Redesigning a nanobody against a CoA-binding domain-containing protein

The target is a CoA-binding domain-containing protein from Flavobacteriaceae, and the binder is a nanobody.

Target sequence: MINVHTVSLYLSPHRQQEYYNYIIELKPQRVLFNPGTENPEFSQLLTSSRIWWENACTIVLLSTNQYQT

Starting nanobody, numbered sequentially from its first residue: EVQLLESGGGLVQAGDSLRLSCAASGRTSDINDVGWFRQAPGKEREFVAAINWSGGSTYYADSVKGRFTISRDNAKNTVYLQMNSLKPEDTAIYYCAATPPVVITGRRNERVYLYWGQGTQVTVSS

Modelled complex:
Amino acid sequence: MINVHTVSLYLSPHRQQEYYNYIIELKPQRVLFNPGTENPEFSQLLTSSRIWWENACTIVLLSTNQYQT
Amino acid sequence: EVQLLESGGGLVQAGDSLRLSCAASGRTSDINDVGWFRQAPGKEREFVAAINWSGGSTYYADSVKGRFTISRDNAKNTVYLQMNSLKPEDTAIYYCAATPPVVITGRRNERVYLYWGQGTQVTVSS
């Protein structure tokens, strides 16, 4: 079974809270915070769980063939 | 919380058609994709088809392309799996599942599905 590579967030920081455990338990290789969804609380939790994250536009990464890397 | 309820399973003969339904209730705004998985006796559960809840994009396992069609009725919060040209190897318990409102590239991967129905049996006799 292939592990989850990238989770892209379009949810406001408040809405993200109910999915913290779901996302961390998926153990994705990275989490992307699209513009307007940046969340320092969640970023800190991800770092503590050894999950890479970045603030980036998912559409731009897809357009440049960088979404899976 | 989202609840999913499958229906439409049964016993049919090879070559027949069958339509499965997956009715979603509860916080249906918390659905990104709806998928169908199936598990035959003694085998691992496998991806069958998925549909993006809002955009309607569809995805199929190679083994069912051309025979199965997934669709959504927006007014009824229901997803359908139309199964044509059924074969004995399609015999399985079929599960409806949904992903939360998170964009994930792994919609074929059962691990990304948070909400699951109870399953409905499809038996195709030769």

Every structure and every binding outcome described here was computed, not measured in a laboratory.

1. The first round combined N109S, E110K and R111P, three neighbors in the nanobody's CDR3 loop. In the starting design, the side chain of Asn109 hydrogen-bonded to the backbone of the target's Ile2. Glu110 had no steady contact with the target. Arg111 packed against the target's Met1 and Leu26, and its side chain hydrogen-bonded to the backbone of Glu25 and Leu26. Against the target, the triple variant showed a large predicted loss in affinity, so the starting design remained the current lead. The model could not place the new side chains reliably. Proline has no polar side chain with which to replace arginine's hydrogen bonds, which may have contributed, but the three mutations were not separated.

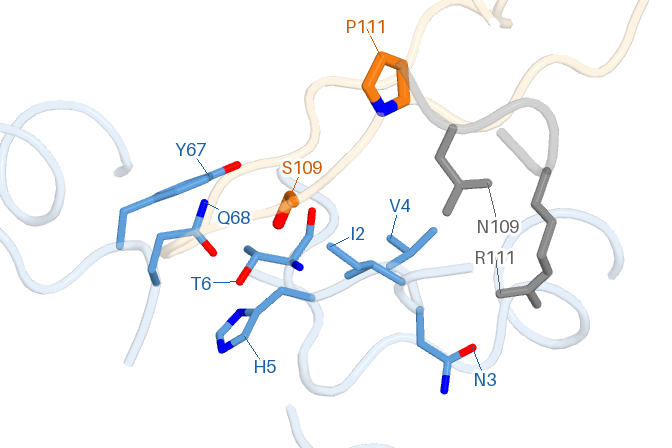
Close-up of N109S and R111P near target residues Ile2 to Thr6, Tyr67 and Gln68, with the old side chains in gray, the new ones in orange and the target in blue. Here and below, any dashes link polar atoms that lie close in one sampled model; some don't hold up in repeat predictions, and the text doesn't count them.

2. The second round paired V102S with Y115H, both in CDR3. Val102 packed against the target's Val7, while Tyr115 made only slight contact with the target's Tyr19. Next to the current lead, the double variant was predicted to bind the target much worse, and neither mutation was kept. No reliable arrangement of the new residues emerged. Serine is smaller and more polar than valine, so it probably suited the nonpolar Val7 less well, though the share due to histidine is unknown.

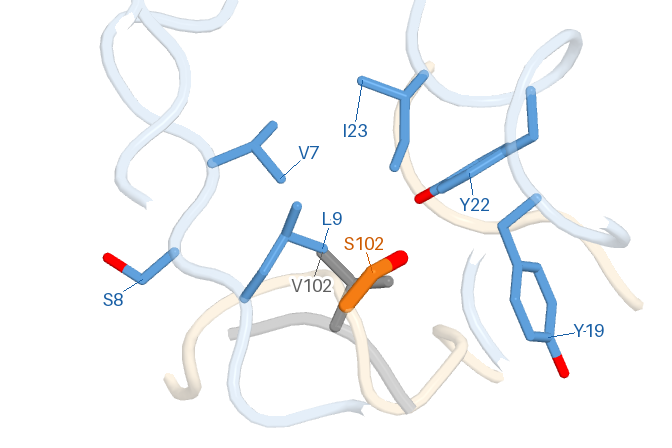
Close-up of V102S, laid onto the earlier design's pose, near target residues Val7, Ser8, Leu9, Tyr19, Tyr22 and Ile23.

3. The third round tested V103E and I104T, adjacent in CDR3. Val103 formed a backbone-to-backbone hydrogen bond with the target's Ser8 and packed on Ser8 and Tyr10. Ile104 packed on the target's Val7 and Tyr22. The predicted binding call was improved relative to the current lead, and both mutations were carried forward. Glu103 kept the backbone hydrogen bond and the packing on Tyr10. Thr104 made only slight contacts, with Val4, Thr6, Val7, Tyr22 and Leu26. The unchanged Val102 now packed on the target's Tyr19, Tyr22 and Ile23, and this new nonpolar contact may have helped to offset what Ile104 gave up.

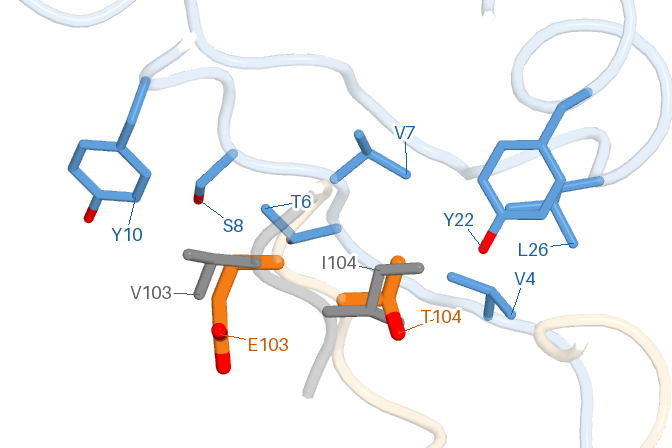
Close-up of V103E and I104T near target residues Val4, Thr6, Val7, Ser8, Tyr10, Tyr22 and Leu26.

4. The fourth round brought together T104L, T105L and N109Y in CDR3. Thr104 had only its slight contacts. In the current lead, the side chain of Thr105 hydrogen-bonded to the backbone of the target's His5 and Thr6, while its own backbone paired with that of Thr6 and the residue packed on Thr6. Asn109 still held the backbone of Ile2. The change was predicted to be strongly destabilizing for binding, and the lead stayed as it was. Leu104 packed on the target's Val4 and Val7, and Tyr109 hydrogen-bonded to the target's Arg30. Leu105 kept backbone pairing, with His5 and Thr6, but not the side-chain hydrogen bonds, since leucine has no polar group to make them. Arg111 also lost its hold on Leu26. Any of these losses could have mattered.

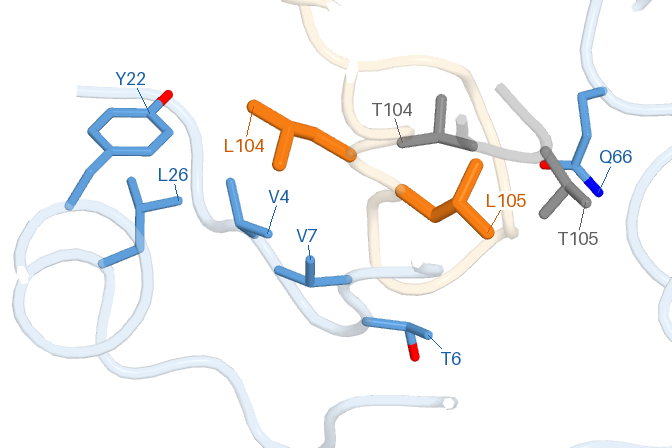
Close-up of T104L and T105L, with the old binder laid onto the new pose, near target residues Val4, Thr6, Val7, Tyr22, Leu26 and Gln66.

5. The fifth round joined D30F, in CDR1, to N109R, in CDR3. Asp30 formed a salt bridge with the target's Arg15 and a hydrogen bond with Tyr19, but sat close to the like charge of Glu18. Asn109 hydrogen-bonded to the backbone of Ile2. Incorporating D30F and N109R was predicted to reduce affinity, and neither was adopted. Phe30 made only slight contact with Arg15, while Arg109 packed on the target's Asn3. The large aromatic side chain at position 30 apparently found little to pack on, but the contacts do not settle which mutation was responsible.

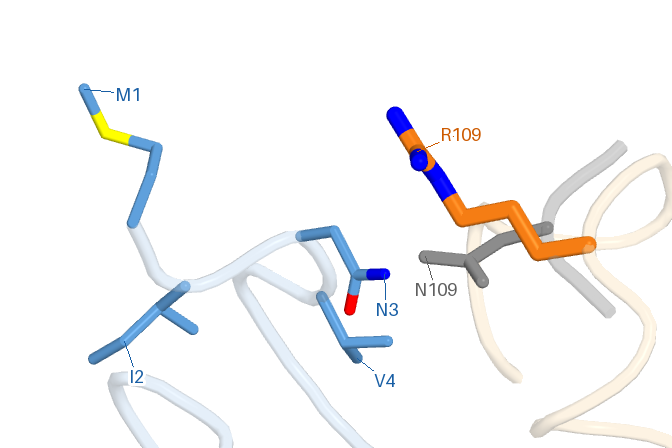
Close-up of N109R near target residues Met1, Ile2, Asn3 and Val4.

6. The sixth round changed two adjacent CDR3 prolines, through P100G and P101H. Pro100 packed on the target's Tyr19 and Tyr22, and Pro101 on Leu11 and Tyr19. Against the target, the double variant showed a large predicted loss in affinity, leaving the current lead in place. The model settled on no trustworthy position for either new residue. Glycine has no side chain to pack against the two tyrosines, a likely handicap, though histidine's part cannot be told apart.

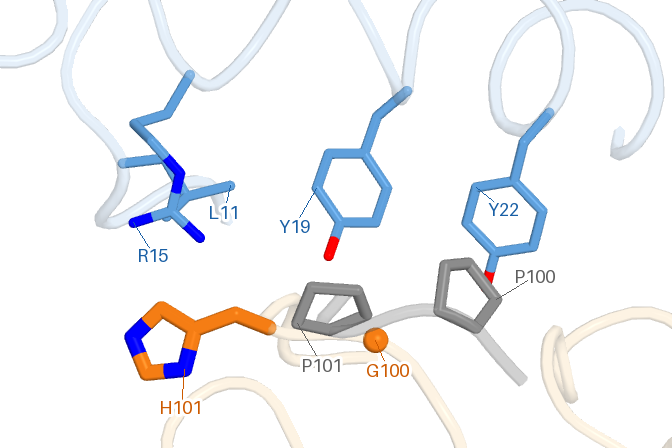
Close-up of P100G and P101H near target residues Leu11, Arg15, Tyr19 and Tyr22.

7. The seventh round placed P100F alongside E103S. Pro100 packed on the target's Tyr19 and Tyr22. Glu103 paired through its backbone with Ser8 and packed on Tyr10. Next to the current lead, this variant was predicted to bind the target much worse, and it was set aside. Its interface could not be modelled with confidence. Phenylalanine is nonpolar, as proline is, but considerably larger, so it may not have fitted the same space. The contribution of E103S remains open.

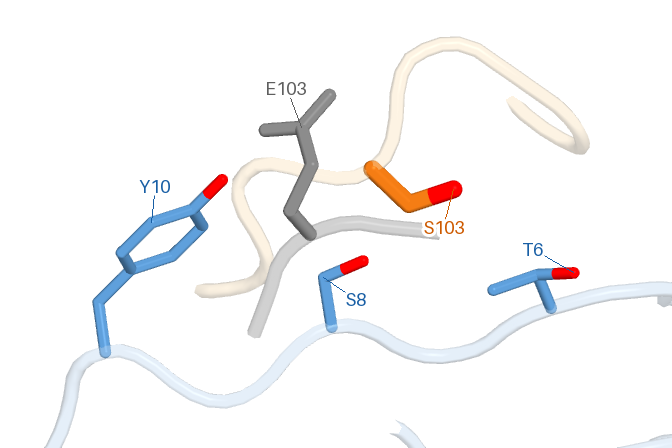
Close-up of E103S, laid onto the earlier design's pose, near target residues Thr6, Ser8 and Tyr10.

8. The eighth round combined D30V in CDR1 with P100M and L114I in CDR3. Asp30 held its salt bridge with Arg15 and its hydrogen bond with Tyr19. Pro100 packed on the target's Tyr19 and Tyr22, and Leu114 packed on Tyr22. The predicted binding call was greatly weakened relative to the current lead, which did not change. Again, the new side chains had no dependable placement. All three replacements were nonpolar, which suggests that nonpolar character alone was not enough, but the round cannot say at which position it fell short.

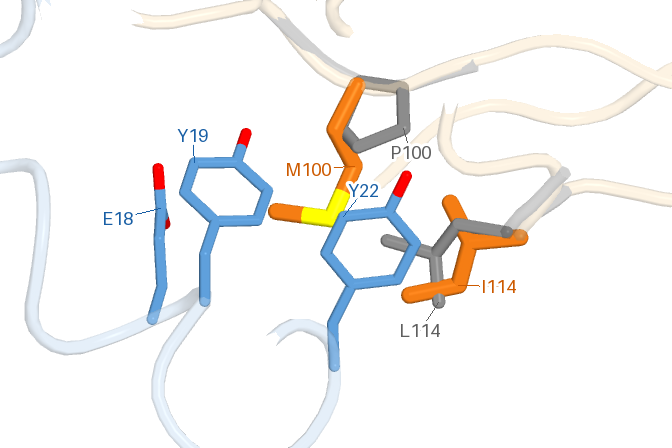
Close-up of P100M and L114I, laid onto the earlier design's pose, near target residues Glu18, Tyr19 and Tyr22.

9. The ninth round tested D30Y with R108P. Asp30 had the salt bridge and hydrogen bond already described, whereas Arg108, in CDR3, had no steady contact with the target. The change was predicted to be destabilizing for binding, so the lead carried on unaltered. Tyr30 made slight contacts with the target's Arg15, Glu18 and Tyr19, and Pro108 made no steady contact. Elsewhere, Thr104 gained packing on Val4, and the binder's Arg27 no longer sat close to the like-charged Arg15. As with Phe30, a large aromatic side chain gained little at position 30, which may explain part of the loss.

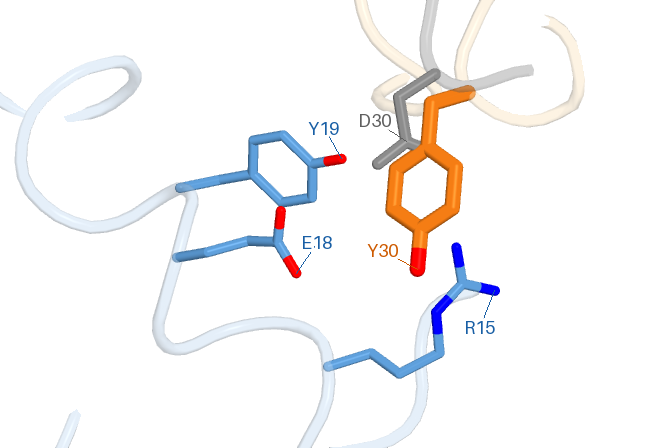
Close-up of D30Y near target residues Arg15, Glu18 and Tyr19.

10. The tenth round paired R108W with V112Y in CDR3. Arg108 had no steady contact, while Val112 hydrogen-bonded through its backbone to the target's Tyr22. Incorporating R108W and V112Y was predicted to reduce affinity greatly, and both were dropped. Trp108 still touched nothing steadily. Tyr112 kept the backbone hydrogen bond and packed on the target's Val4 and Leu26. However, Val102 exchanged its packing on Tyr19 for Leu9, and Thr105 lost its side-chain hydrogen bond to His5 and its backbone pairing with Thr6. The added bulk may have disturbed these neighbors.

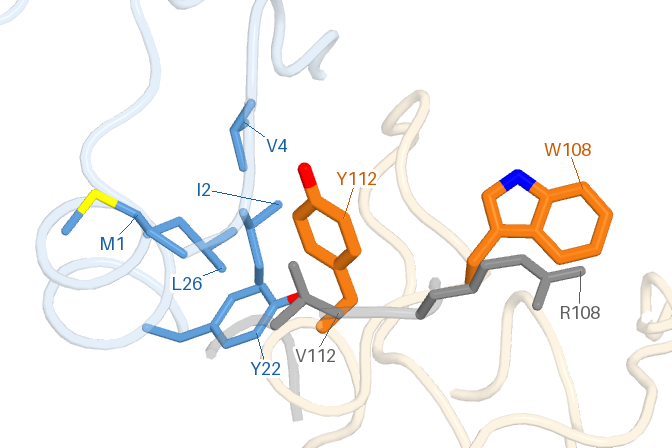
Close-up of R108W and V112Y near target residues Met1, Ile2, Val4, Tyr22 and Leu26.

11. The eleventh round introduced tryptophan twice, through R27W in CDR1 and E103W in CDR3. Arg27 formed a salt bridge with the target's Glu18 but lay near the like charge of Arg15. Glu103 paired with the backbone of Ser8 and packed on Tyr10. Against the target, the double variant showed a predicted loss in affinity, and the current lead was retained. Trp103 preserved the backbone pairing and packed on both Ser8 and Tyr10. Trp27 had no steady contact, and Asp30 lost its hydrogen bond to Tyr19. Uncharged tryptophan could not replace arginine's salt bridge, a possible cause.

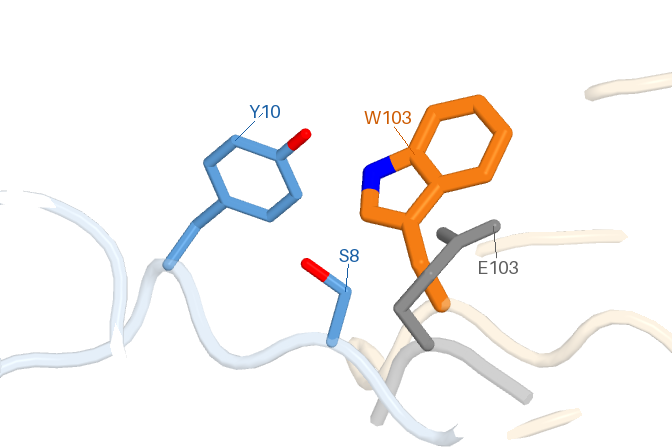
Close-up of E103W, with the old binder laid onto the new pose, near target residues Ser8 and Tyr10.

12. The twelfth round coupled R27N with P100Y. Arg27 held its salt bridge with the target's Glu18, and Pro100 packed on Tyr19 and Tyr22. Next to the current lead, the double variant was predicted to bind the target much worse, so neither mutation went forward. The new contacts could not be assigned with confidence. Tyrosine is much larger than proline and may not have fitted at position 100, although the loss of arginine's charge could also have contributed.

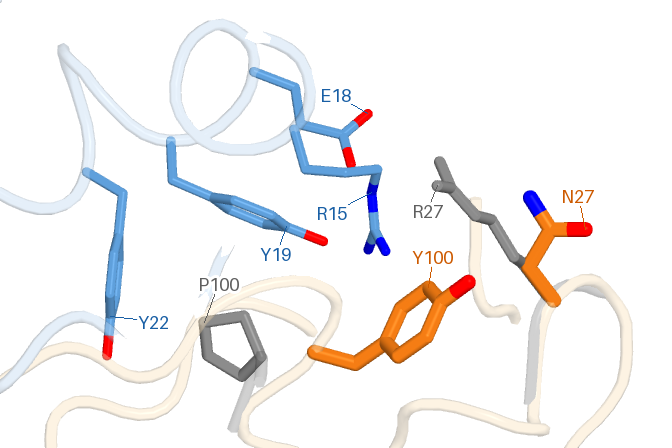
Close-up of R27N and P100Y, laid onto the earlier design's pose, near target residues Arg15, Glu18, Tyr19 and Tyr22.

13. The thirteenth round tried P101L and L114M in CDR3. Pro101 packed on the target's Leu11 and Tyr19, and Leu114 on Tyr22. The predicted binding call was weakened relative to the current lead, which stood. Leu101 packed instead on the target's Val7, Tyr22 and Ile23. Met114 packed on Tyr19 as well as Tyr22, and Arg111 gained packing on Met1. These contacts look no poorer than the old ones, so they do not explain the result.

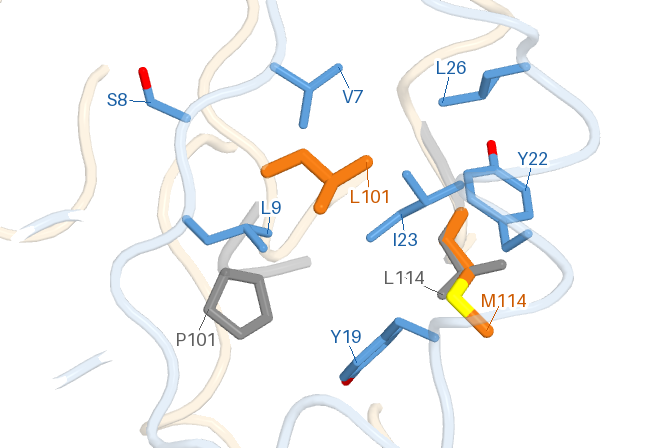
Close-up of P101L and L114M, with the old binder laid onto the new pose, near target residues Val7, Ser8, Leu9, Tyr19, Tyr22, Ile23 and Leu26.

14. The fourteenth round combined D30N, V102I and N109V. Asp30 had its salt bridge with Arg15 and hydrogen bond with Tyr19. Val102 packed on the target's Tyr19, Tyr22 and Ile23, and the side chain of Asn109 hydrogen-bonded to the backbone of Ile2. The change was predicted to be stabilizing for binding, and all three mutations joined the current lead. Asn30 made only slight contact with Arg15 and Tyr19. Ile102 packed on the same three residues as valine had, and Val109 packed on Ile2. The extra nonpolar character at positions 102 and 109 may have outweighed the lost salt bridge, but no single mutation was isolated.

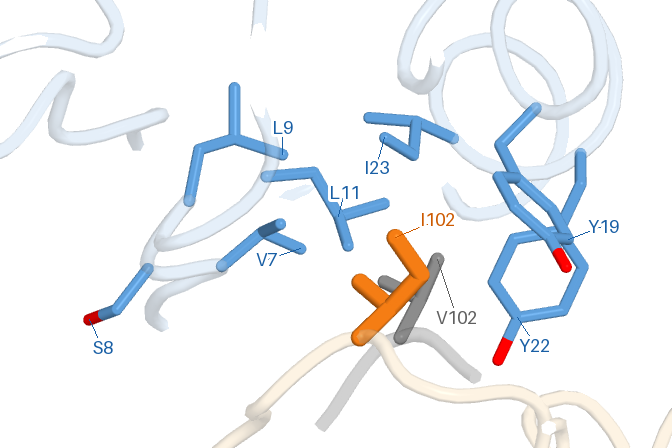
Close-up of V102I near target residues Val7, Ser8, Leu9, Leu11, Tyr19, Tyr22 and Ile23.

15. The fifteenth round, built on that new lead, joined P100A, L114V and Y115S. Pro100 packed on the target's Tyr19 and Tyr22, Leu114 packed on Tyr22, and Tyr115 touched Tyr19 lightly. Incorporating the three mutations was predicted to reduce affinity greatly, and none was kept. The model offered no firm placement for them. Each replacement was smaller than the original, which probably left less surface to pack against the two target tyrosines.

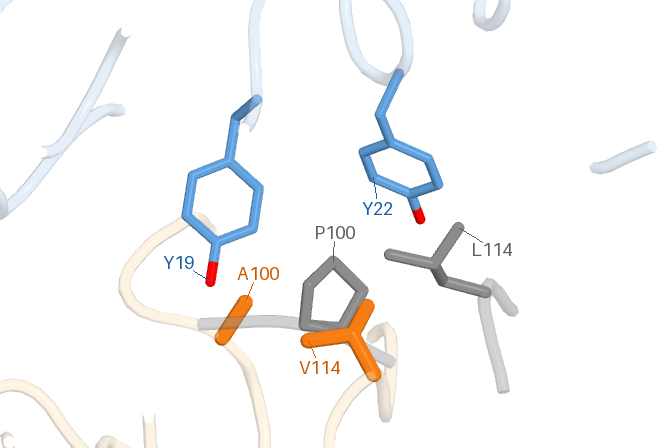
Close-up of P100A and L114V near target residues Tyr19 and Tyr22.

16. The sixteenth round tested P100N with L114W. The original residues had the same roles as before, with Pro100 against the target's Tyr19 and Tyr22 and Leu114 against Tyr22. Against the target, the double variant showed a large predicted loss in affinity, and the lead was unchanged. Neither new side chain could be positioned reliably. Asparagine is more polar than proline and may pack less well on the tyrosines, while tryptophan's effect is unresolved.

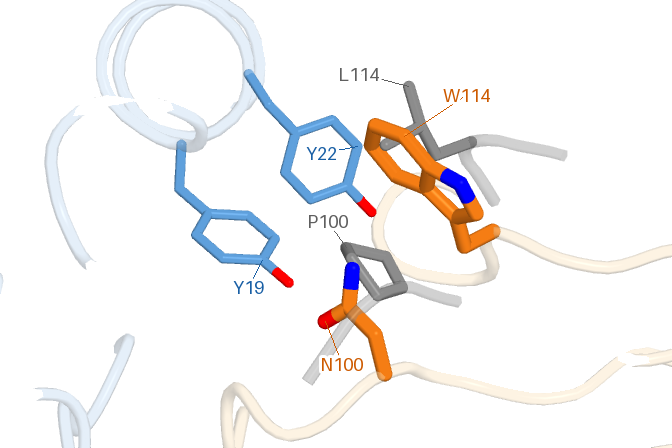
Close-up of P100N and L114W near target residues Tyr19 and Tyr22.

17. The seventeenth round paired R111S with L114F. The side chain of Arg111 hydrogen-bonded to the backbone of the target's Glu25 and Leu26, and the residue packed on Leu26. Leu114 packed on Tyr22. Next to the current lead, this variant was predicted to bind the target worse, and it was not adopted. Phe114 still packed on Tyr22, but Ser111 made only slight contact with Tyr22 and Leu26. Serine is much shorter than arginine, so the lost hydrogen bonds are a likely reason.

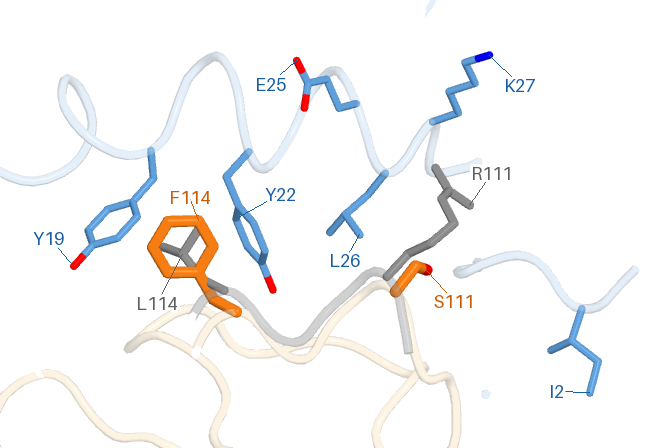
Close-up of R111S and L114F near target residues Ile2, Tyr19, Tyr22, Glu25, Leu26 and Lys27.

18. The eighteenth round combined T105D with R108G in CDR3. The side chain of Thr105 hydrogen-bonded to the backbone of the target's His5 and Thr6, its backbone paired with Thr6, and it packed on Thr6. Arg108 had no steady contact. The predicted binding call was improved relative to the current lead, and both mutations were accepted. Asp105 kept all the hydrogen bonds and packed on His5, whereas Val112 lost packing on Leu26. Gly108 made no steady contact. Aspartate can hydrogen-bond as threonine does, and its negative charge may suit the neighborhood of His5, but the share due to R108G is unknown.

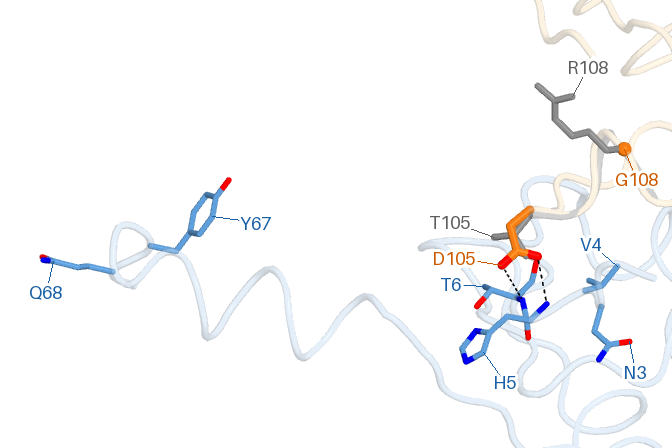
Close-up of T105D and R108G near target residues Asn3, Val4, His5, Thr6, Tyr67 and Gln68.

The design from this last round was the overall best, with predicted binding far better than that of the starting nanobody. It carried D30N, V102I, V103E, I104T, T105D, R108G and N109V.

Final nanobody: EVQLLESGGGLVQAGDSLRLSCAASGRTSNINDVGWFRQAPGKEREFVAAINWSGGSTYYADSVKGRFTISRDNAKNTVYLQMNSLKPEDTAIYYCAATPPIETDGRGVERVYLYWGQGTQVTVSS

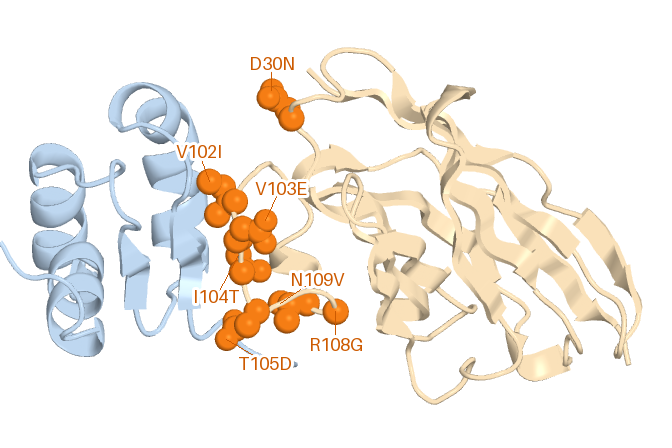
The whole final complex, with the target in pale blue, the binder in pale orange and the side chains that differ from the start shown as orange spheres.

What the predictions favor is a CDR3 that lies along the target's first strand, from Ile2 to Tyr10, and packs against its helix residues Tyr19, Tyr22, Ile23 and Leu26. Since every round changed more than one residue, each lesson about a single position remains tentative.

The most consistent advice is to keep Pro100 against Tyr19 and Tyr22. Six different replacements, small, large, polar and nonpolar, all appeared in variants with large predicted losses. Pro101 and Leu114 also look best left alone, although their replacements were never tested by themselves. Position 102 favors a nonpolar side chain, with isoleucine in the best design and serine in a losing one.

Along the strand, position 103 pairs through its backbone with Ser8, and glutamate served there beside Tyr10. Position 104 needed only slight contacts from threonine. Position 105 calls for a side chain that can hydrogen-bond to the backbone of His5 and Thr6, as threonine and aspartate do and leucine cannot. At 109, valine against Ile2 was part of an improvement, while serine, tyrosine and arginine came in losing combinations. Arg111 deserves to be kept for its hydrogen bonds to the backbone of Glu25 and Leu26, and Val112 is safer than a bulky tyrosine.

At the edge, asparagine at position 30 was acceptable in an improved combination, whereas phenylalanine, tyrosine and valine were not rewarded. Losing Asp30's salt bridge was therefore not decisive by itself. Above all, the predictions advise against disturbing the proline packing, removing the polar groups at 105 and 111, or adding bulk where the interface is already close.